The target, a gliding motility-associated C-terminal domain-containing protein from Hymenobacter busanensis: MPNVITPNGDGRNDRFAPHGLVGTGWNLVVLNRWGKQVYRCDDYRNDWGAEASAGVYYFMLRNTRLGAKYKGTVEVIR

The starting binder, a nanobody of 114 residues: QVQLQESGGGLVQAGGSLRLSCAASGSISSSTVVGWYRQAPGKQREFVAISWRGVILYAGSVKGRFTISRDNAKNTVYLQMNSLEPEDTAVYYCNVLRGGRGYWGQGTQVTVSA

Backbone model:
């Protein structure tokens, strides 16, 4: 799982983009460090992160069909 | 829209246990993000535990000692706190995220004496 993104507009590491999730039915919730939901998606397609403020975020991923889950933190460095 | 009421706080000696409850006035489901946060005097509110769709995340300082759970039929979230330490002293807040909005309770005081 990625633990850092650098959304600076250079086309590299600008988004939270774990390998192999697109089109496979992963639900994602992202919270900032104060517990505010900053993103929610029922089929994540690597589209969160580019406009996120710098800081630490908590992410939770769930794929109910596959019975799989991931969790952790991701740091946004601008 | 969602009202939250924490209960179960109190004074306990180090090594003891408490169970916090949070009653929600609206329905919660497994897809509802629920959590516990705490704030000690002079410190920022910090994350303790979050639950969503069976995914559970704990702060490192409480992992192995605290357990978040929920009973969606009763619209209630719980925090079982074991092996309490004086550093766990804080006001504990329940949090529910619904409709893109976060709702907070008024908090319940937990005080752990040496």
């Amino acid at each position: 799982m990625p633990n850092v993104i650098t959304p600076n507009g250079d086309g590299r590491n600008d988004r939270f983009a774990p390998h192999g999730l697109v089109g496979t039915g992963w639900n994602l919730v992202v919270l900032n460090r104060w517990g505010k939901q900053v993103y929610r998606c029922d089929d994540y397609r690597n589209d969160w992160g580019a406009e996120a403020s710098a800081g630490v975020y908590y992410f939770m991923l769930r794929n109910t069909r596959l019975g799989a889950k991931y969790k952790g933190t991701v740091e946004v460095i601008r | 829209q969602v009202q939250l009421q924490e209960s179960g706080g109190g004074l306990v000696q180090a090594g003891g246990s408490l169970r916090l409850s949070c009653a929600a006035s609206g329905s919660i489901s497994s897809s509802t993000v629920v959590g516990w946060y705490r704030q000690a005097p002079g410190k920022q509110r910090e994350f303790v535990a979050i639950s969503w769709r069976g995914v559970i995340l704990y702060a490192g300082s409480v992992k192995g000692r605290f357990t978040i759970s929920r009973d969606n039929a009763k619209n209630t979230v719980y925090l079982q706190m074991n092996s309490l330490e004086p550093e766990d002293t804080a006001v504990y807040y329940c949090n529910v995220l619904r409709g893109g909005r976060g709702y907070w309770g008024q908090g319940t005081q937990v005080t752990v004496s040496a």

The site was a face of target strands, with hydrophobic Val29, Leu31, Tyr58 and Met60 alongside basic Arg40, Arg62, Lys69 and Lys71, plus a loop containing Trp34, Gly35 and Gln37. The starting nanobody met it mostly through CDR2, residues 50 to 57, with further contacts from CDR1, CDR3 and the framework. Numbering is sequential along each chain and follows no antibody scheme. All structures and effects on binding were computed predictions, and none was measured.

## Variant 1: positions 28, 33 and 52

Combining p.Ile28Leu, p.Val33Lys and p.Trp52Phe in the binder made predicted binding much weaker. Binder Ile28 had no consistent contact, Val33 had rested on target Val29, and Trp52 had spanned target Asn27 to Val29 and Met60 to Arg62. The variant could not be placed reliably. A smaller ring or a lysine near a basic surface may have been responsible, and the starting sequence remained the working design.

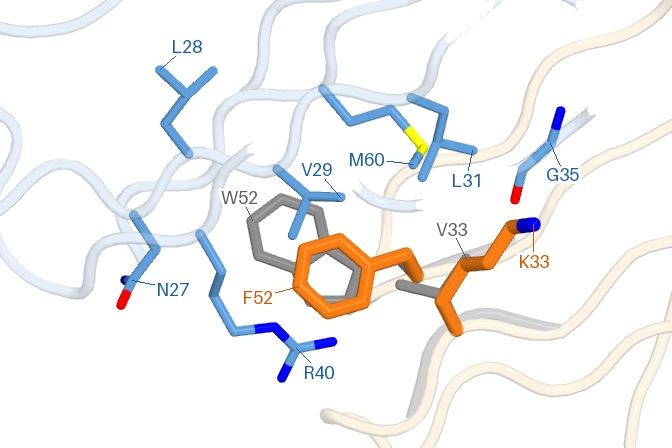
Substitutions p.Trp52Phe and p.Val33Lys are overlaid on the earlier pose, with old side chains gray, new ones orange, and target residues including Val29, Arg40 and Met60 blue. In every panel, a dashed line is a polar contact in that particular model; the text follows the consensus of the predictions, so the two can differ.

## Variant 2: position 57

With p.Leu57Pro, the modelled interface deteriorated. The binder's leucine had lain against target Tyr58 and Lys71, and no dependable pose emerged with proline. Proline restricts the backbone, which may have disturbed the neighbouring hydrogen bond from binder Ile56 to target Lys71. The substitution was dropped.

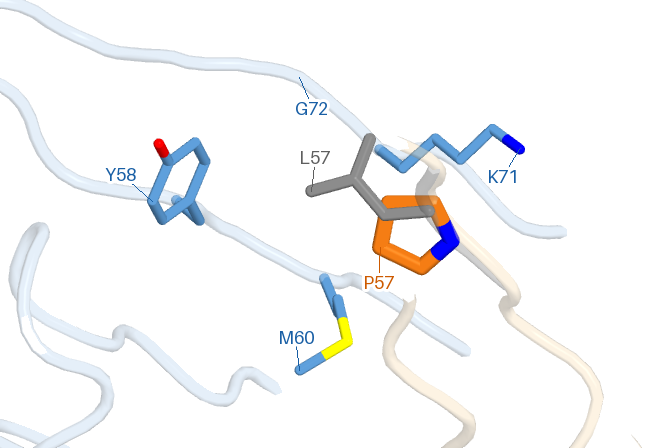
Substitution p.Leu57Pro is shown with target Tyr58, Met60, Lys71 and Gly72.

## Variant 3: position 32

The substitution p.Thr32Asp was expected to enhance affinity and entered the working design. Neither residue at this CDR1 position held a steady target contact. Elsewhere, binder Phe47 gained packing against target Trp34 and Gly35, while binder Ile50 left target Met60 and binder Arg53 came near the like-charged target Arg40. A negative charge may suit this basic site, but direct contacts did not explain the gain.

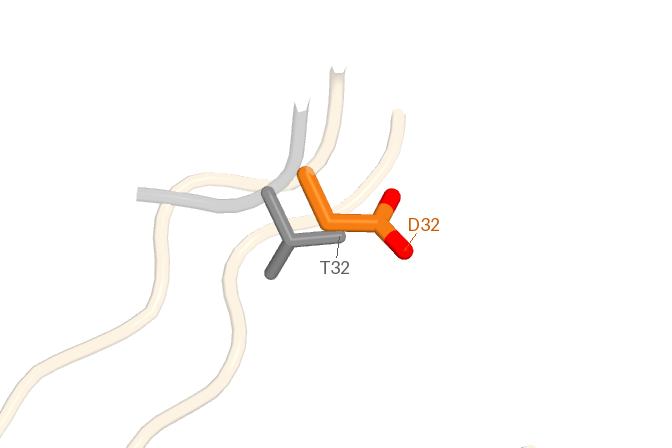
Substitution p.Thr32Asp is shown with no target residue near enough to draw.

## Variant 4: positions 33, 97 and 99

Predicted binding was stronger with p.Val33Asn, p.Leu97Asp and p.Gly99Arg, and all were carried forward. Binder position 33 exchanged packing on target Val29 for glancing contacts with Val29, Leu31, Gln37, Arg40 and Met60. In CDR3, Asp97 grazed target Gln37 as leucine had, and Arg99 brushed target Arg40. Binder Arg53 gained packing on target Asn27, while binder Ile50 and Leu57 lost some of theirs. These shifts gave no clear explanation, and no single substitution could be credited.

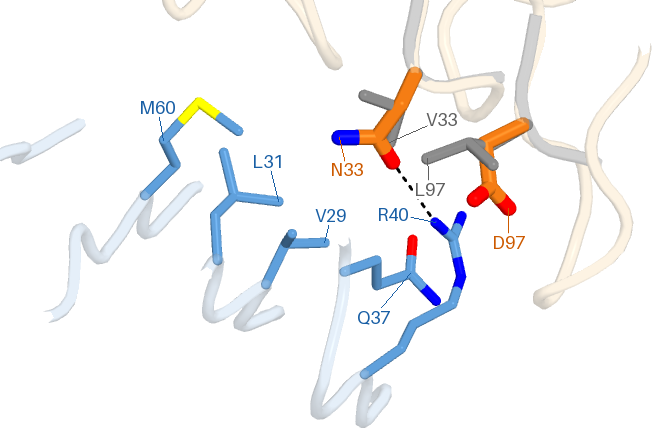
Substitutions p.Val33Asn and p.Leu97Asp appear with target Val29, Leu31, Gln37, Arg40 and Met60.

## Variant 5: positions 53 and 99

The pair p.Arg53Thr and p.Arg99Ser was expected to reduce affinity greatly and was discarded. Binder Arg53 had lain along target Asn27 and Arg62 and formed a salt bridge with Asp42, whereas binder Arg99 had only skimmed the target. The new pose was too uncertain to read. Short, branched threonine may have failed to replace arginine's packing, although position 99 could also have contributed.

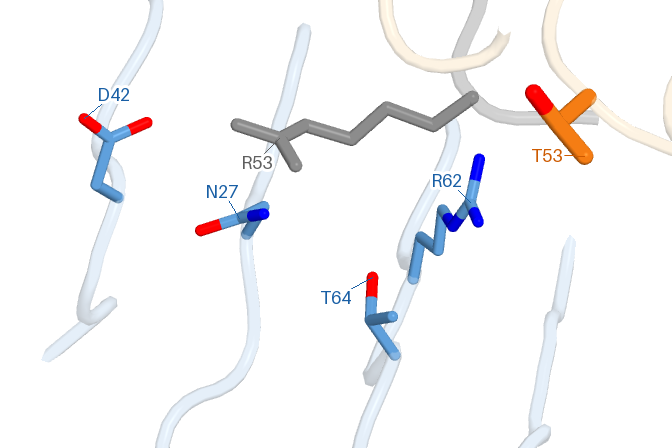
Substitution p.Arg53Thr is drawn beside target Asn27, Asp42, Arg62 and Thr64.

## Variant 6: positions 33 and 53

After p.Asn33Leu and p.Arg53Leu, the modelled interface improved, and both joined the working design. Binder Leu33 settled against target Val29 and Gln37, where asparagine had made only light contact. Binder Leu53 kept the packing on target Asn27 and Arg62 and the backbone hydrogen bond to Arg62. It gave up the salt bridge to target Asp42 but removed a positive charge near target Arg40, and binder Gln44 lost a hydrogen bond to target Trp34. Better packing and less repulsion plausibly outweighed the losses, though the two substitutions were not separated.

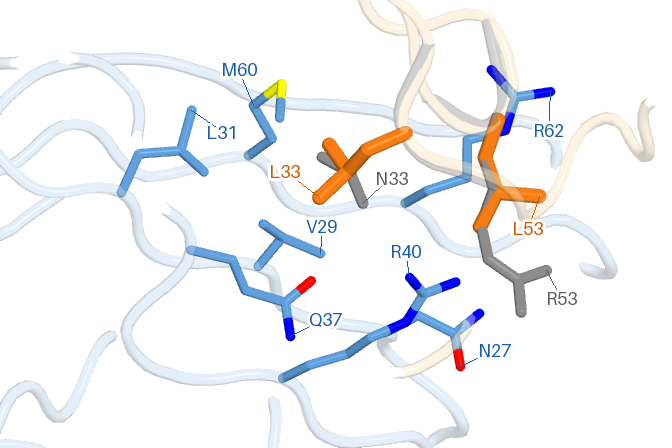
Substitutions p.Arg53Leu and p.Asn33Leu are shown among target Asn27, Val29, Gln37, Arg40 and Arg62.

## Variant 7: positions 52 and 54

Together, p.Trp52Phe and p.Gly54Tyr weakened predicted binding and were not kept. Binder Phe52 retained target Asn27, Val29 and Met60 and reached Arg40, but lost Leu28, Leu61 and Arg62. Binder Tyr54 simply preserved glycine's backbone hydrogen bond to target Lys69, while binder Leu53 lost its own to target Arg62. The smaller ring probably covered the strands less well than tryptophan.

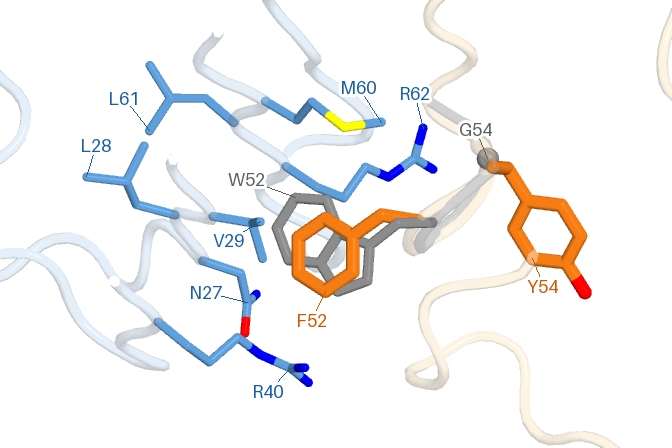
Substitutions p.Trp52Phe and p.Gly54Tyr appear with target Asn27 to Val29, Arg40 and Met60 to Arg62.

## Variant 8: positions 33, 52 and 55

The combination of p.Leu33Asn, p.Trp52Val and p.Val55Ile was expected to reduce affinity, so the working design stood. Binder Asn33 lost the packing on target Val29 and Gln37, binder Val52 reached only target Val29 and Met60, and binder Ile55 lost target Arg62. Binder Leu53 picked up target Val29 and Met60, apparently without making up for the missing bulk.

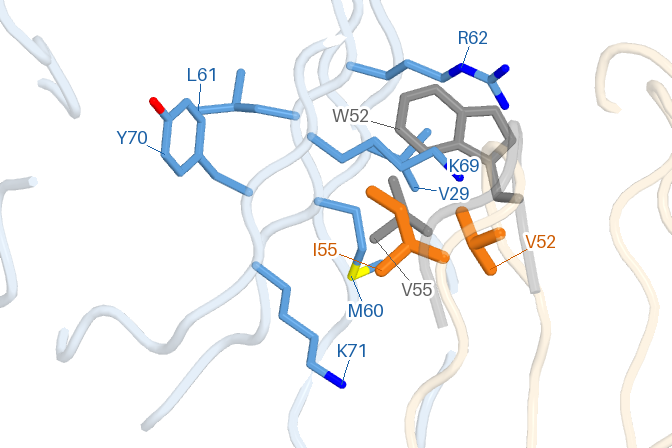
Substitutions p.Val55Ile and p.Trp52Val are drawn with target Val29, Met60, Arg62, Lys69 and Lys71.

## Variant 9: positions 31 and 55

With p.Ser31Tyr and p.Val55Ile, predicted binding was weaker, and neither was retained. Binder Ser31 had made a backbone hydrogen bond to target Arg40, whereas tyrosine found no lasting contact. Binder Ile55 again lacked target Arg62, and binder Leu33 slipped off target Val29. A new hydrogen bond from binder Asp97 to target Gln37 seemingly did not compensate.

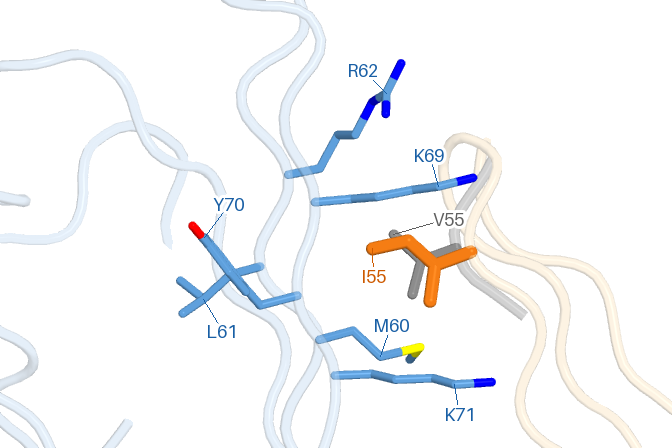
Substitution p.Val55Ile is shown against target Met60 to Arg62 and Lys69 to Lys71.

## Variant 10: positions 30, 31 and 55

When p.Ser30Asp accompanied p.Ser31Tyr and p.Val55Ile, the modelled interface deteriorated relative to the working design, which was kept. Binder position 30 had no stable contact before or after, and positions 31 and 55 again lost target Arg40 and Arg62, respectively. An extra negative charge in CDR1 was not enough to rescue that pair.

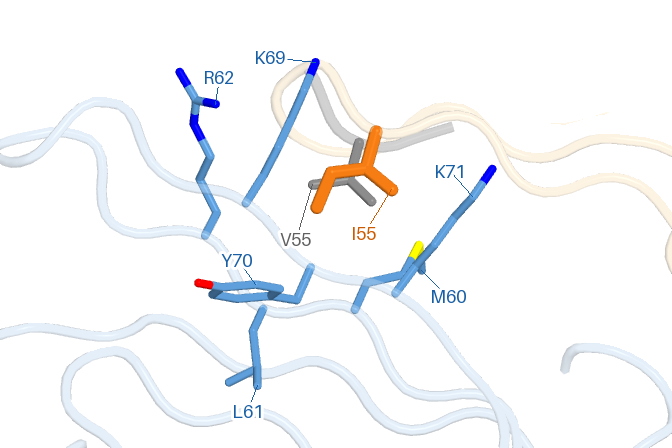
Substitution p.Val55Ile appears with target residues including Met60, Arg62, Lys69 and Lys71.

## Variant 11: positions 32 and 57

Introducing p.Asp32Asn and p.Leu57Gly left predicted binding far weaker, and both were abandoned. Binder Asp32 had no regular partner, while binder Leu57 had leaned on target Tyr58. The variant gave no trustworthy pose. Lost charge, lost packing and a more flexible CDR2 backbone were all possible causes.

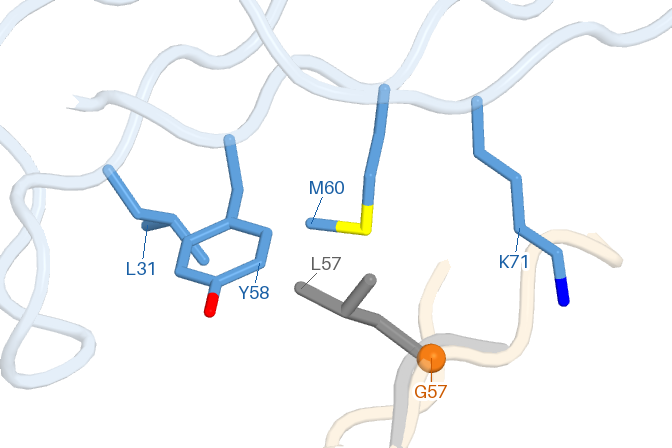
Substitution p.Leu57Gly is overlaid on the earlier pose beside target Leu31, Tyr58, Met60 and Lys71.

## Variant 12: positions 31 and 52

Pairing p.Ser31Tyr with p.Trp52Val was expected to reduce affinity sharply. Binder position 31 lost its hydrogen bond to target Arg40, and the footprint of position 52 shrank to target Val29 and Met60. Binder Leu33 and Val55 also lost packing, suggesting that the disturbance spread. Binder Asp32 gained a salt bridge with target Arg40, but the variant was set aside.

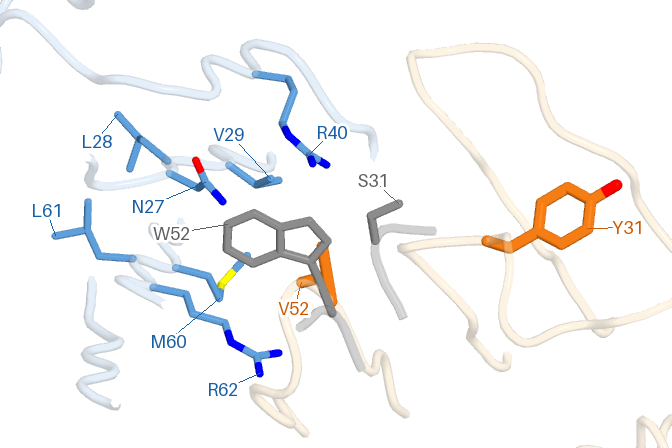
Substitutions p.Trp52Val and p.Ser31Tyr are shown with target Asn27, Val29, Arg40, Met60 and Arg62.

## Variant 13: positions 33 and 52

With p.Leu33Asn and p.Trp52Val, the modelled interface deteriorated severely, and the working design was unchanged. Binder Asn33 merely grazed target Gln37, binder Val52 held only target Val29 and Met60, and binder Val55 lost target Arg62. Variant 8 had carried the same pair plus p.Val55Ile and suffered less, so isoleucine at 55 was not necessarily harmful in itself. The contacts did not explain that difference.

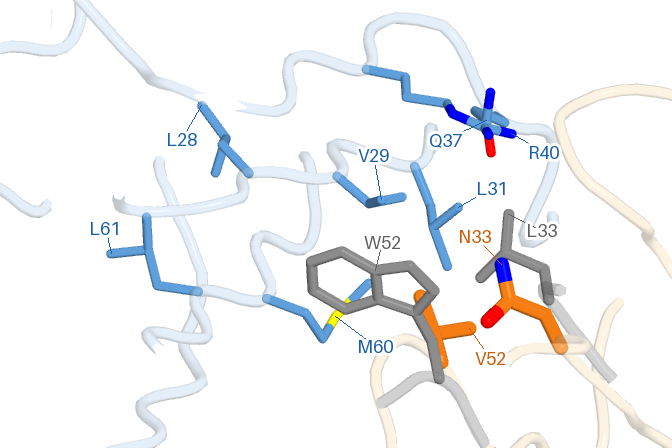
Substitutions p.Trp52Val and p.Leu33Asn are drawn near target Val29, Leu31, Gln37, Arg40 and Met60.

## Variant 14: positions 54 and 56

The substitutions p.Gly54Tyr and p.Ile56Trp gave weaker predicted binding and were dropped. Both binder positions kept their backbone hydrogen bonds, to target Lys69 and Lys71 respectively, and neither ring added packing. The contacts left the loss unexplained, though glycine may accommodate the CDR2 turn more easily.

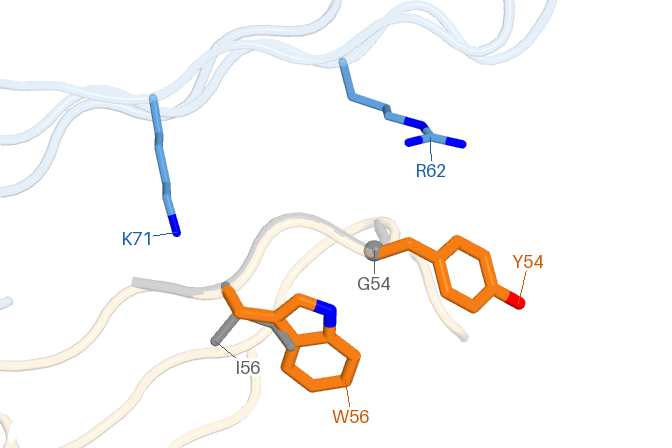
Substitutions p.Gly54Tyr and p.Ile56Trp appear beside target Arg62 and Lys71.

## Variant 15: position 57

On its own, p.Leu57Tyr was expected to reduce affinity substantially. The tyrosine kept target Tyr58, added Met60, Lys71 and Gly72, and hydrogen-bonded to the Gly72 backbone. However, binder Leu33 lost target Val29 and Gln37, and binder Phe47 lost its backbone hydrogen bond with target Trp34. The larger side chain may have shifted the nanobody, gaining local contacts at the expense of others. Leucine was retained.

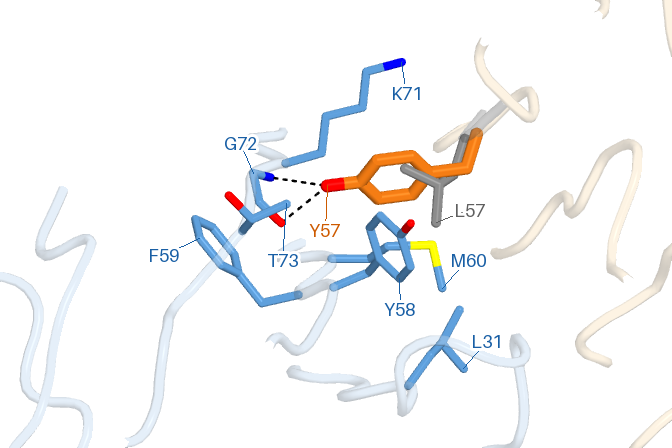
Substitution p.Leu57Tyr is shown among target Tyr58, Met60, Lys71 and Gly72.

## Variant 16: positions 52 and 55

Following p.Trp52Tyr and p.Val55Phe, predicted binding was much weaker, and neither was adopted. Binder Tyr52 hydrogen-bonded to target Asn27 and Arg40 but lost Leu28, Leu61 and Arg62, while binder Phe55 added target Leu61 and Tyr70. Binder Leu33 lost its packing, and binder Leu53 left target Asn27. As in variant 15, new aromatic contacts seemed to come at the cost of the wider fit.

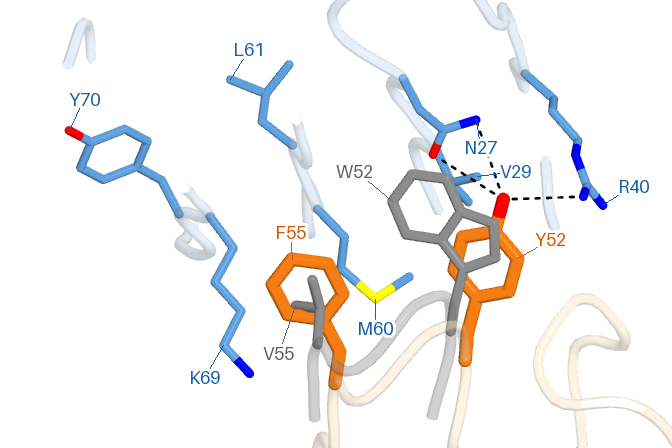
Substitutions p.Val55Phe and p.Trp52Tyr are drawn with target Asn27, Arg40, Met60, Leu61 and Tyr70.

## Variant 17: position 57

With p.Leu57Thr, the modelled interface deteriorated, and the working design stayed. Threonine touched target Met60 in place of Tyr58, and binder Leu53 lost target Asn27. A shorter, more polar side chain probably matched the target's aromatic ring less well.

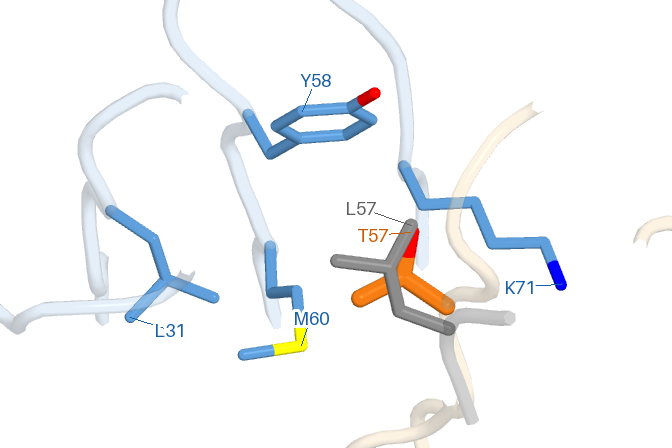
Substitution p.Leu57Thr appears with target Leu31, Tyr58, Met60 and Lys71.

## The resulting design and the target's preferences

The best design was variant 6: QVQLQESGGGLVQAGGSLRLSCAASGSISSSDLVGWYRQAPGKQREFVAISWLGVILYAGSVKGRFTISRDNAKNTVYLQMNSLEPEDTAVYYCNVDRRGRGYWGQGTQVTVSA

It differed from the start by p.Thr32Asp, p.Val33Leu, p.Arg53Leu, p.Leu97Asp and p.Gly99Arg. Its predicted binding was far stronger than the starting design's, and its interface was modelled with moderate confidence.

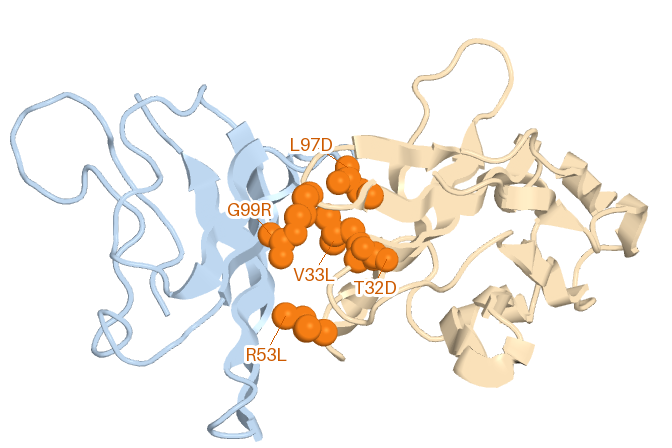
The whole final complex is shown with the target pale blue, the binder pale orange and side chains that differ from the start as orange spheres.

The predictions favored a hydrophobic CDR2 fitted closely to the target's strands. In the binder, that meant tryptophan at 52 across target Val29, Met60 and their neighbours, leucine at 53 against target Asn27 and Arg62, and valine at 55 between target Met60 and the basic residues. Every variant replacing Trp52 fared worse, although each carried other substitutions. The cleanest evidence was for binder Leu57 on target Tyr58, where proline, threonine and tyrosine each weakened predicted binding alone.

Around that core, the favored binder had Leu33 on target Val29 and Gln37, aspartate at 32 despite its lack of steady contact, and backbone hydrogen bonds from Ser31, Gly54 and Ile56. Its framework residues Tyr37, Gln44, Glu46 and Phe47 held the target loop at Trp34 and Gly35. The predictions argued against shrinking binder position 52 and, on evidence from combined substitutions, against aromatic bulk at 31, 54, 55 or 56. Extra local contacts did not pay where the packing at binder position 33 was lost.